Redesigning a nanobody against a 2'-5' RNA ligase family protein

A glycine near the start of a helix marked the binding site on this target, a 2'-5' RNA ligase family protein from Micrococcales. Having no side chain, it let the nanobody come right up to the backbone.

The target sequence, possibly one domain of the protein: MDDEPRGASGLPPIEEWWPHLSIGARHEVLEHLRGPLPADARAEIARVTGQAVPAGAELSHIDVGYVETQQQPVD

The starting nanobody: QVQLVESGGGLVQAGGSLRLSCAASESNFSGIEVGWFRQAPGPEREFVATISTEFMQNYYRNSVKGRFTISRDNAKNTVYLQMNNMKPEDTAVYYCAALAMHKKNWSGFLTYWGQGTQVTVSS

Computed backbone of the complex, before any changes:
Amino acid sequence: MDDEPRGASGLPPIEEWWPHLSIGARHEVLEHLRGPLPADARAEIARVTGQAVPAGAELSHIDVGYVETQQQPVD
Amino acid sequence: QVQLVESGGGLVQAGGSLRLSCAASESNFSGIEVGWFRQAPGPEREFVATISTEFMQNYYRNSVKGRFTISRDNAKNTVYLQMNNMKPEDTAVYYCAALAMHKKNWSGFLTYWGQGTQVTVSS
Repeated sequence: MDDEPRGASGLPPIEEWWPHLSIGARHEVLEHLRGPLPADARAEIARVTGQAVPAGAELSHIDVGYVETQQQPVD
Repeated sequence: QVQLVESGGGLVQAGGSLRLSCAASESNFSGIEVGWFRQAPGPEREFVATISTEFMQNYYRNSVKGRFTISRDNAKNTVYLQMNNMKPEDTAVYYCAALAMHKKNWSGFLTYWGQGTQVTVSS
């Protein structure tokens, strides 16, 4: 069993897209720190990065750590 | 500057519906993400829903998906939160927020808040 997603899919480097997501998309990701990201969030990531993000893409443990240090939806 | 006025709060029975309104002083919401947040007794405001004109997408907190709908009326420059099948856990002060910002400075979100409107769901 792999601890991370395998195959053609994975997320682009999180530093390239997280700062550019809408606030709604950031909250969507926060509610799916485990398991596949919903289609709406994947679409925004794809738009921001210019890279396709396939169904089944998930945050790695390192990505989750990054997000948890960056979450600031409001002041 | 964006000024926001919330309305539509009140008391509702569990299972009932309310519609919140957020009217903006700006005539154009283009480039502005608008959202609803709520604060129950406790320390933090929690995300409820957002609508973004740039991405043409709405986002919802998982616990409200299928029950709440965010929408915009361009003619009235107003964003709505339709809340159906309400539950006691939805009880909170609901705040409208405008998340107006330039994306060229990713650290520079500007957030404007309304005054809040109380929503109480009796069991």

The structures were computed rather than measured, so every effect on binding is a prediction. Numbering is sequential along each chain and follows no antibody scheme.

The glycine, G24, lay under the binder's E33 from CDR1, F47 from the framework, and T50 and Y59 from CDR2. Each mutant was compared with the parent, the best design up to that point, and its swaps were carried forward only if it did better.

Mutant 1. F55L+Y59F was predicted to impair binding. In the parent, F55 lay against the target's S22, E44 and R47, while Y59 hydrogen-bonded to its E44 and D40 backbone. Phenylalanine lacks the hydroxyl for such bonds, a plausible cost, but the mutant could not be placed reliably enough to tell.

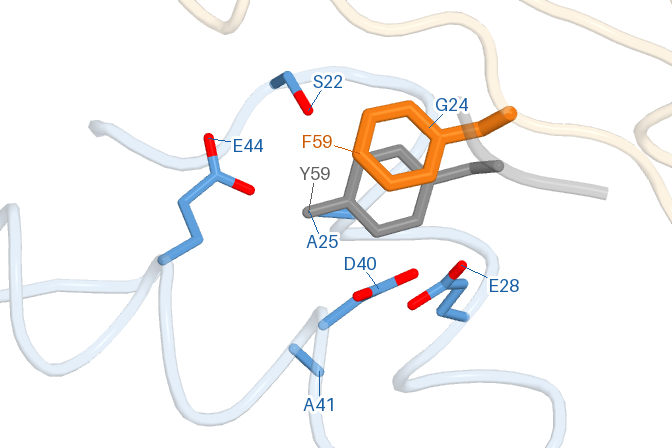
Y59F near target G24, D40 and E44, with the old side chain gray, the new one orange and target residues blue. The close-ups each come from a single predicted structure, whose polar contacts are dashed; the text follows the consensus of the predictions, so the two can differ.

Mutant 2. Against the parent, E33D+F55D was expected to be the weaker binder. The binder's E33 had hydrogen-bonded to the target backbone at I23 and G24, at the start of a helix, where a carboxylate is usually welcome. No clear pose emerged, but the shorter aspartate may have fallen out of reach.

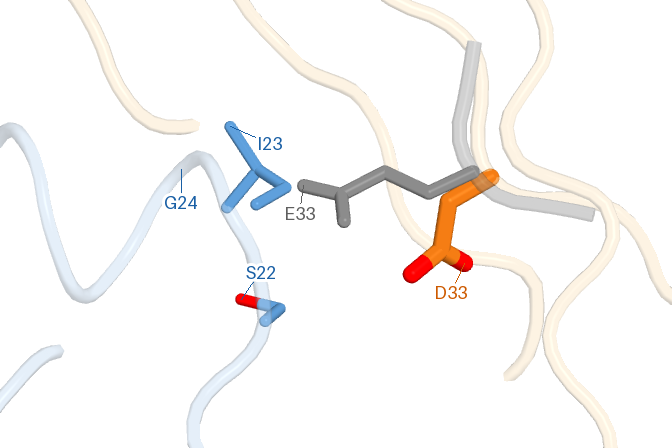
E33D laid onto the parent's pose, beside target S22, I23 and G24.

Mutant 3. With N28T+E33D+E54A+K104G, the predicted association seemed to deteriorate, and the new contacts were uncertain. The binder's N28 and K104 had no steady partners, and E54 had made a backbone hydrogen bond with target R47. Shortening E33 was again my main suspect.

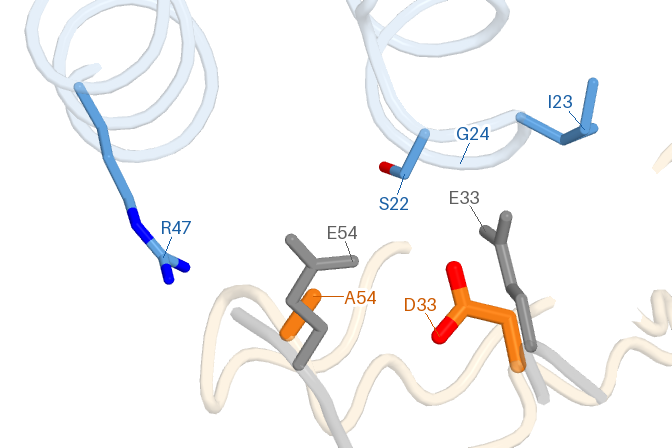
E33D+E54A overlaid on the parent's pose, with target I23, G24 and R47.

Mutant 4. There was reason to expect weaker binding from T50L+Y59T+K103H+W106M. The parent's T50 sat on target G24, and its Y59 spread across G24, A25, E28, D40 and E44. Leucine may have crowded the glycine while threonine left the helix uncovered, though there was no dependable pose to check.

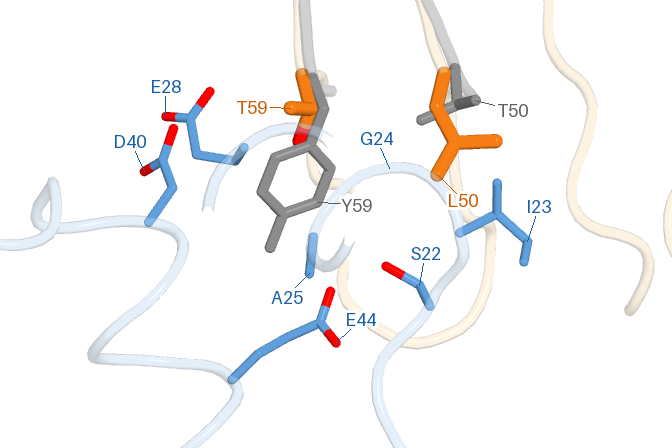
T50L+Y59T in the parent's pose, with target G24, A25, E28 and D40.

Mutant 5. The modelled grip of E33M+F55N+Q57K+K103Y loosened, and its placement became uncertain. Methionine could not replace the binder's E33 carboxylate at the helix start, and asparagine offered less packing surface than F55. Its Q57 and K103 had only grazed the target and seemed less likely causes.

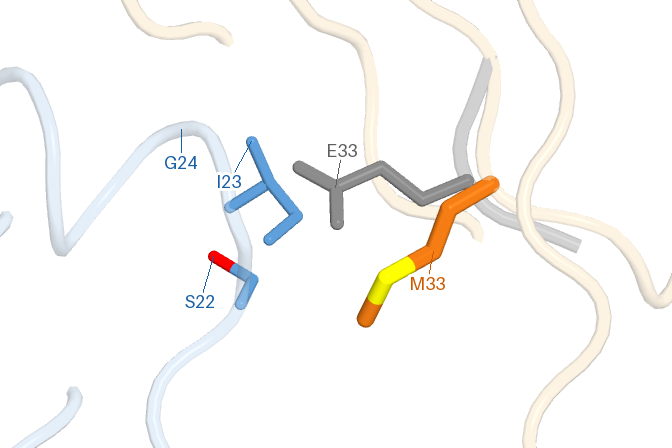
E33M superimposed on the parent's pose, near target S22, I23 and G24.

Mutant 6. E33D+E54V was a predicted setback for binding. The parent's hydrogen bonds to target I23, G24 and R47 could not be confirmed in this poorly placed mutant. E33D had now lost in several combinations, suggesting that charge without reach was insufficient.

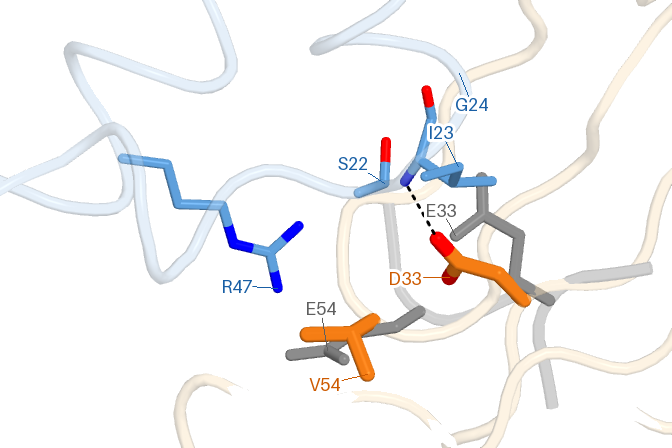
E33D+E54V with target S22, I23, G24 and R47.

Mutant 7. Versus the parent, E54I+N58R+Y59Q+W106F was predicted to be the weaker binder. The binder's N58 had brushed target D40, so arginine might have found a salt bridge, but no convincing arrangement appeared. Glutamine can hydrogen-bond, yet perhaps could not stand in for the flat ring of the binder's Y59.

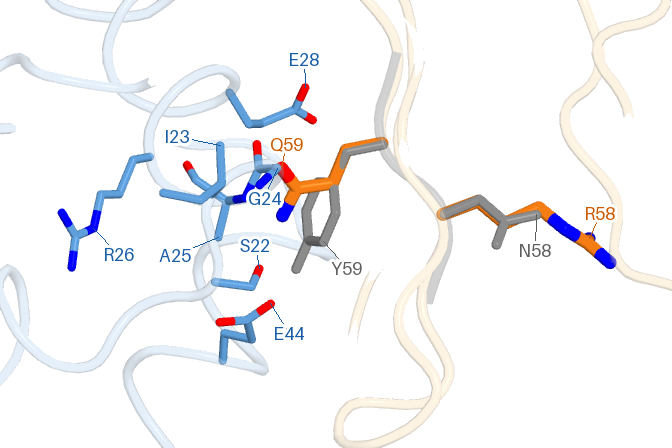
N58R+Y59Q laid onto the parent's pose, with target G24, A25, E28 and E44.

Mutant 8. With E33Y+L99V, the computed association seemed to worsen. Both original side chains had rested on target I23, and where their replacements sat was unclear. Tyrosine may have been too bulky for the helix start, and valine too short to meet the isoleucine.

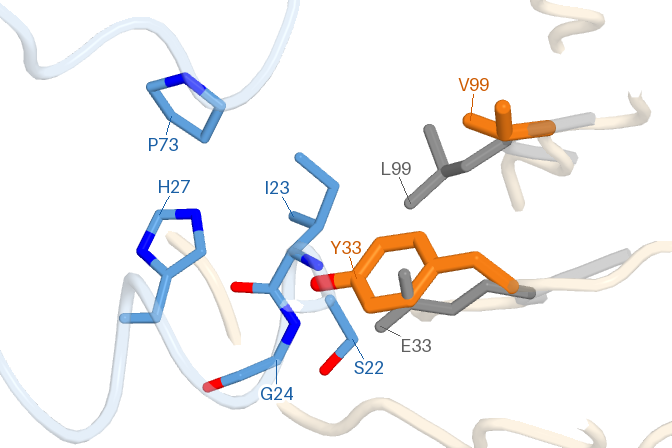
E33Y+L99V overlaid on the parent's pose, near target I23, G24 and H27.

Mutant 9. E54L+F55E was expected to weaken binding. It put an acid where the binder's F55 ring had met target E44 and R47. Repulsion from E44 could have outweighed attraction to R47, but the pose was too uncertain to say.

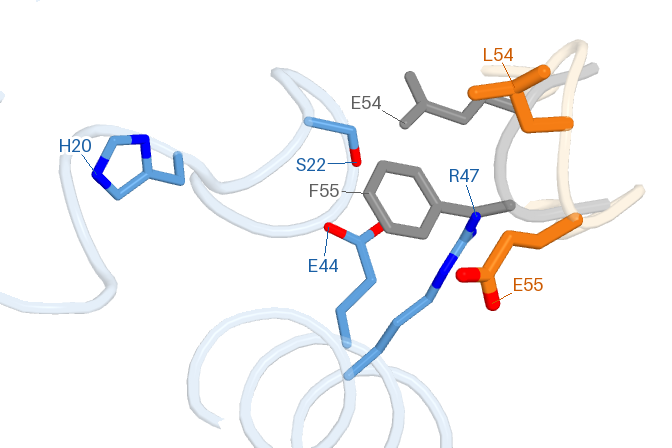
E54L+F55E in the parent's pose, beside target S22, E44 and R47.

Mutant 10. The predicted hold of F55Y+Y59G+K103D+W106Y slackened, with no well-defined pose. Glycine removed the whole side chain that had bridged target G24 and D40, probably a greater disturbance than either aromatic exchange.

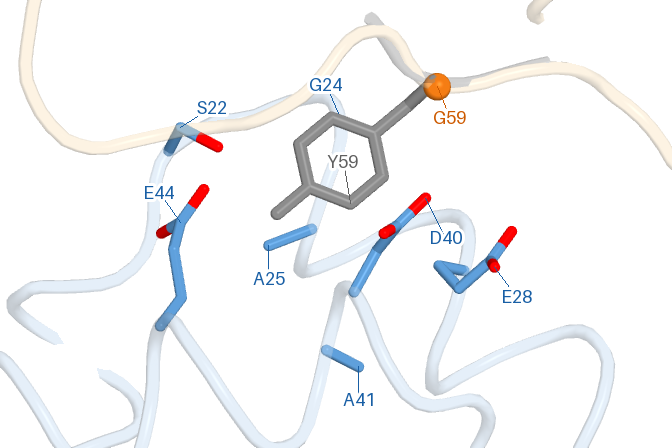
Y59G superimposed on the parent's pose, with target G24, A25, D40 and E44.

Mutant 11. E33Q+F55Y+L99M+F109Y was computed to harm binding. Glutamine kept the length of the binder's E33 but lost the charge facing target I23 and G24. That hinted that charge mattered too, although the other swaps and an unreliable placement blurred the reading.

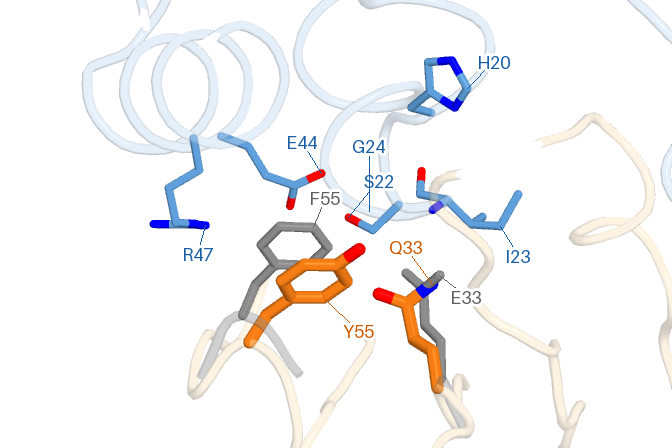
E33Q+F55Y near target I23, G24, E44 and R47.

Mutant 12. Beside the parent, L99M+F109V was expected to be the poorer binder, and its contacts were unresolved. The parent's L99 had leaned on target I23, while its F109 had no steady partner. Flexible methionine may have packed less well, or valine may have unsettled CDR3.

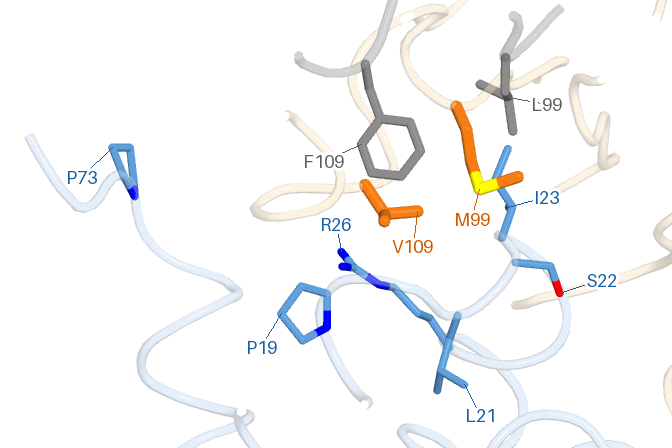
L99M+F109V with target L21, I23 and R26.

Mutant 13. With T53A+W106G, the modelled association seemed to weaken, leaving no trustworthy pose. The binder's T53 had made no lasting contact, and its W106 had only skimmed target P19 and Q70. The contacts did not explain this loss.

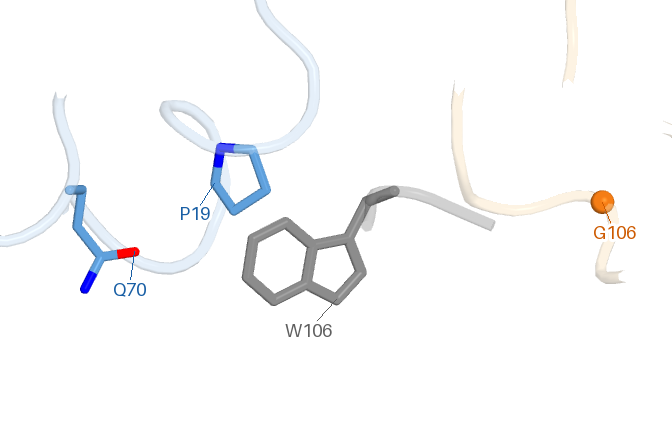
W106G laid onto the parent's pose, with target P19 and Q70.

Mutant 14. There was reason to expect E33R+E54Y+F55E+Y59S to reduce affinity. It reversed the charge facing target I23 and G24 and removed the rings that had lain against target E44. Any of these changes could explain why it found no settled position.

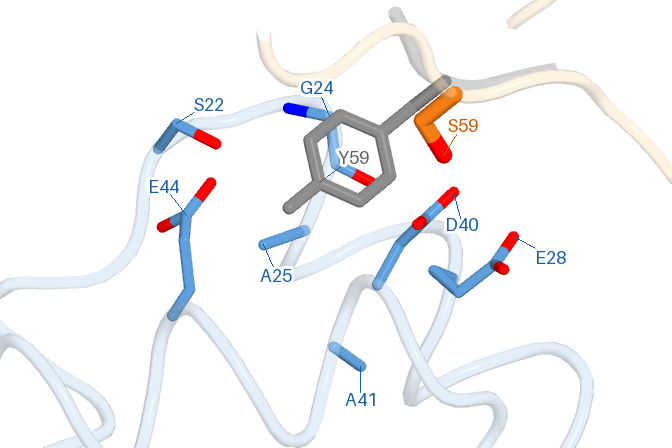
Y59S overlaid on the parent's pose, near target G24, E28, D40 and E44.

Mutant 15. The predicted grip of Q57H+W106D tightened, and it became the parent. Where the binder's Q57 had grazed target D40 and A43, H57 lay against D40 and hydrogen-bonded to it, a natural pairing of imidazole and carboxylate. Its D106 gave up the tryptophan's glancing contacts and made no steady ones. The pose shifted, and the binder's Y59 stopped packing against target E44. Histidine offered the simplest explanation, but neither swap was tested alone.

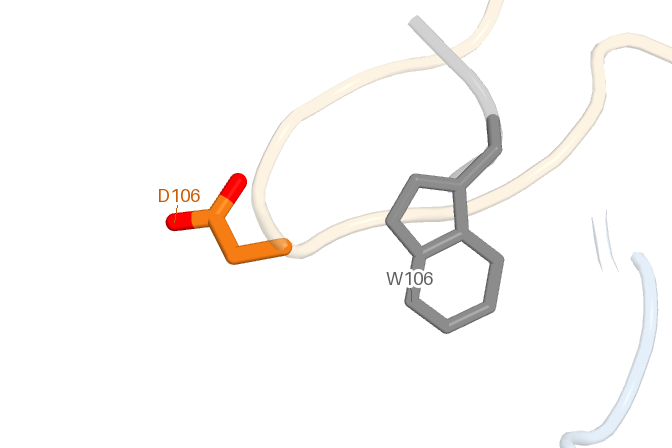
W106D, with the old binder laid onto the new pose and no target residue close enough to draw.

Mutant 16. Against this new parent, H102P+F109R was predicted to be the stronger binder, and both swaps were kept. The binder's F109, which by now rested on target R26, gave way to an arginine with no steady contact, and position 102 had none before or after. The contacts left the gain unexplained, though proline may have stiffened CDR3.

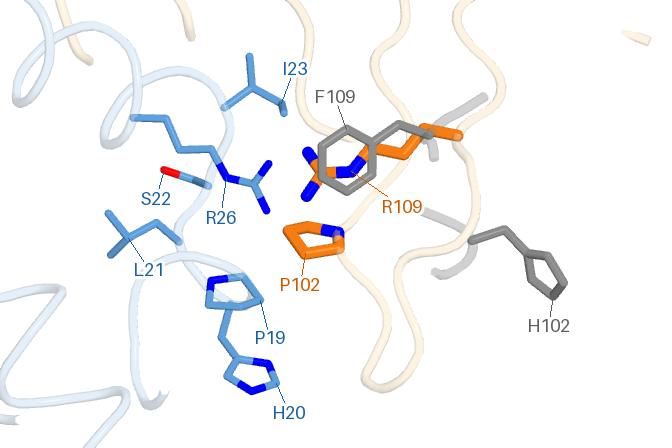
H102P+F109R with target H20, L21, I23 and R26.

Mutant 17. With E54Y+F55L+L99F+M101A, the predicted association seemed to improve, and all four swaps were kept. The binder's Y54 traded a faint contact with target R47 for one with S22, while its L55 retained target E44 and R47 but lost S22. Its F99 stayed on target I23, perhaps covering it more fully, and position 101 still had no steady partner. E54Y and F55L had each appeared in a losing mutant, so their company evidently mattered.

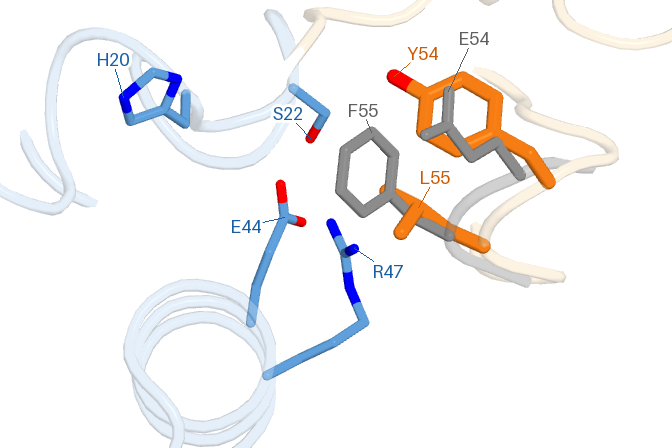
E54Y+F55L near target H20, S22, E44 and R47.

That last mutant was the best overall and was predicted to be far better than the start. It carried E54Y+F55L+Q57H+L99F+M101A+H102P+W106D+F109R.

The final sequence: QVQLVESGGGLVQAGGSLRLSCAASESNFSGIEVGWFRQAPGPEREFVATISTYLMHNYYRNSVKGRFTISRDNAKNTVYLQMNNMKPEDTAVYYCAAFAAPKKNDSGRLTYWGQGTQVTVSS

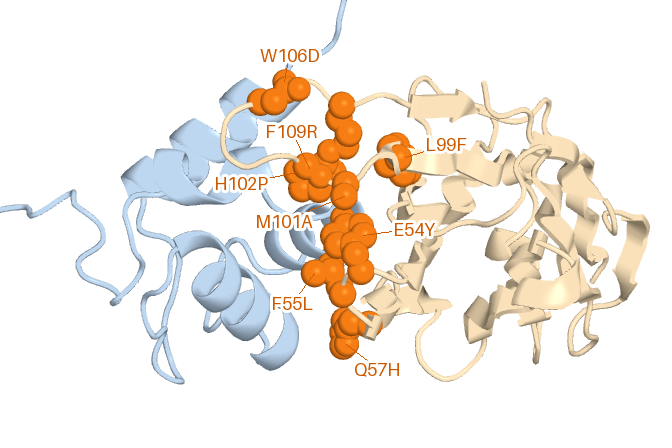
The final complex, with the target pale blue, the binder pale orange and side chains that differ from the start as orange spheres.

The final interface was modelled with only moderate confidence. In it, the binder's P102 now lay against target H20, with which its K103 and K104 made backbone hydrogen bonds. Its R109 touched target I23 and hydrogen-bonded to the L21 backbone, though close to the like charge of R26.

For this target, the predictions favored a binder with glutamate at 33 to meet the backbone of I23 and G24, and tyrosine at 59 to cover the helix and hydrogen-bond to D40 and E44. They also favored histidine at 57 facing target D40, a hydrophobic side chain at 55 against target E44 and R47, and a large one at 99 on target I23. In the framework, never varied, F37 and F47 met target H27, N62 met target E31, and K65 formed a salt bridge with target E28. The swaps to avoid appeared to be any replacement of the binder's E33 or Y59, and an acid or small polar residue at 55. Every mutant carrying one was predicted to be worse, although always alongside other swaps.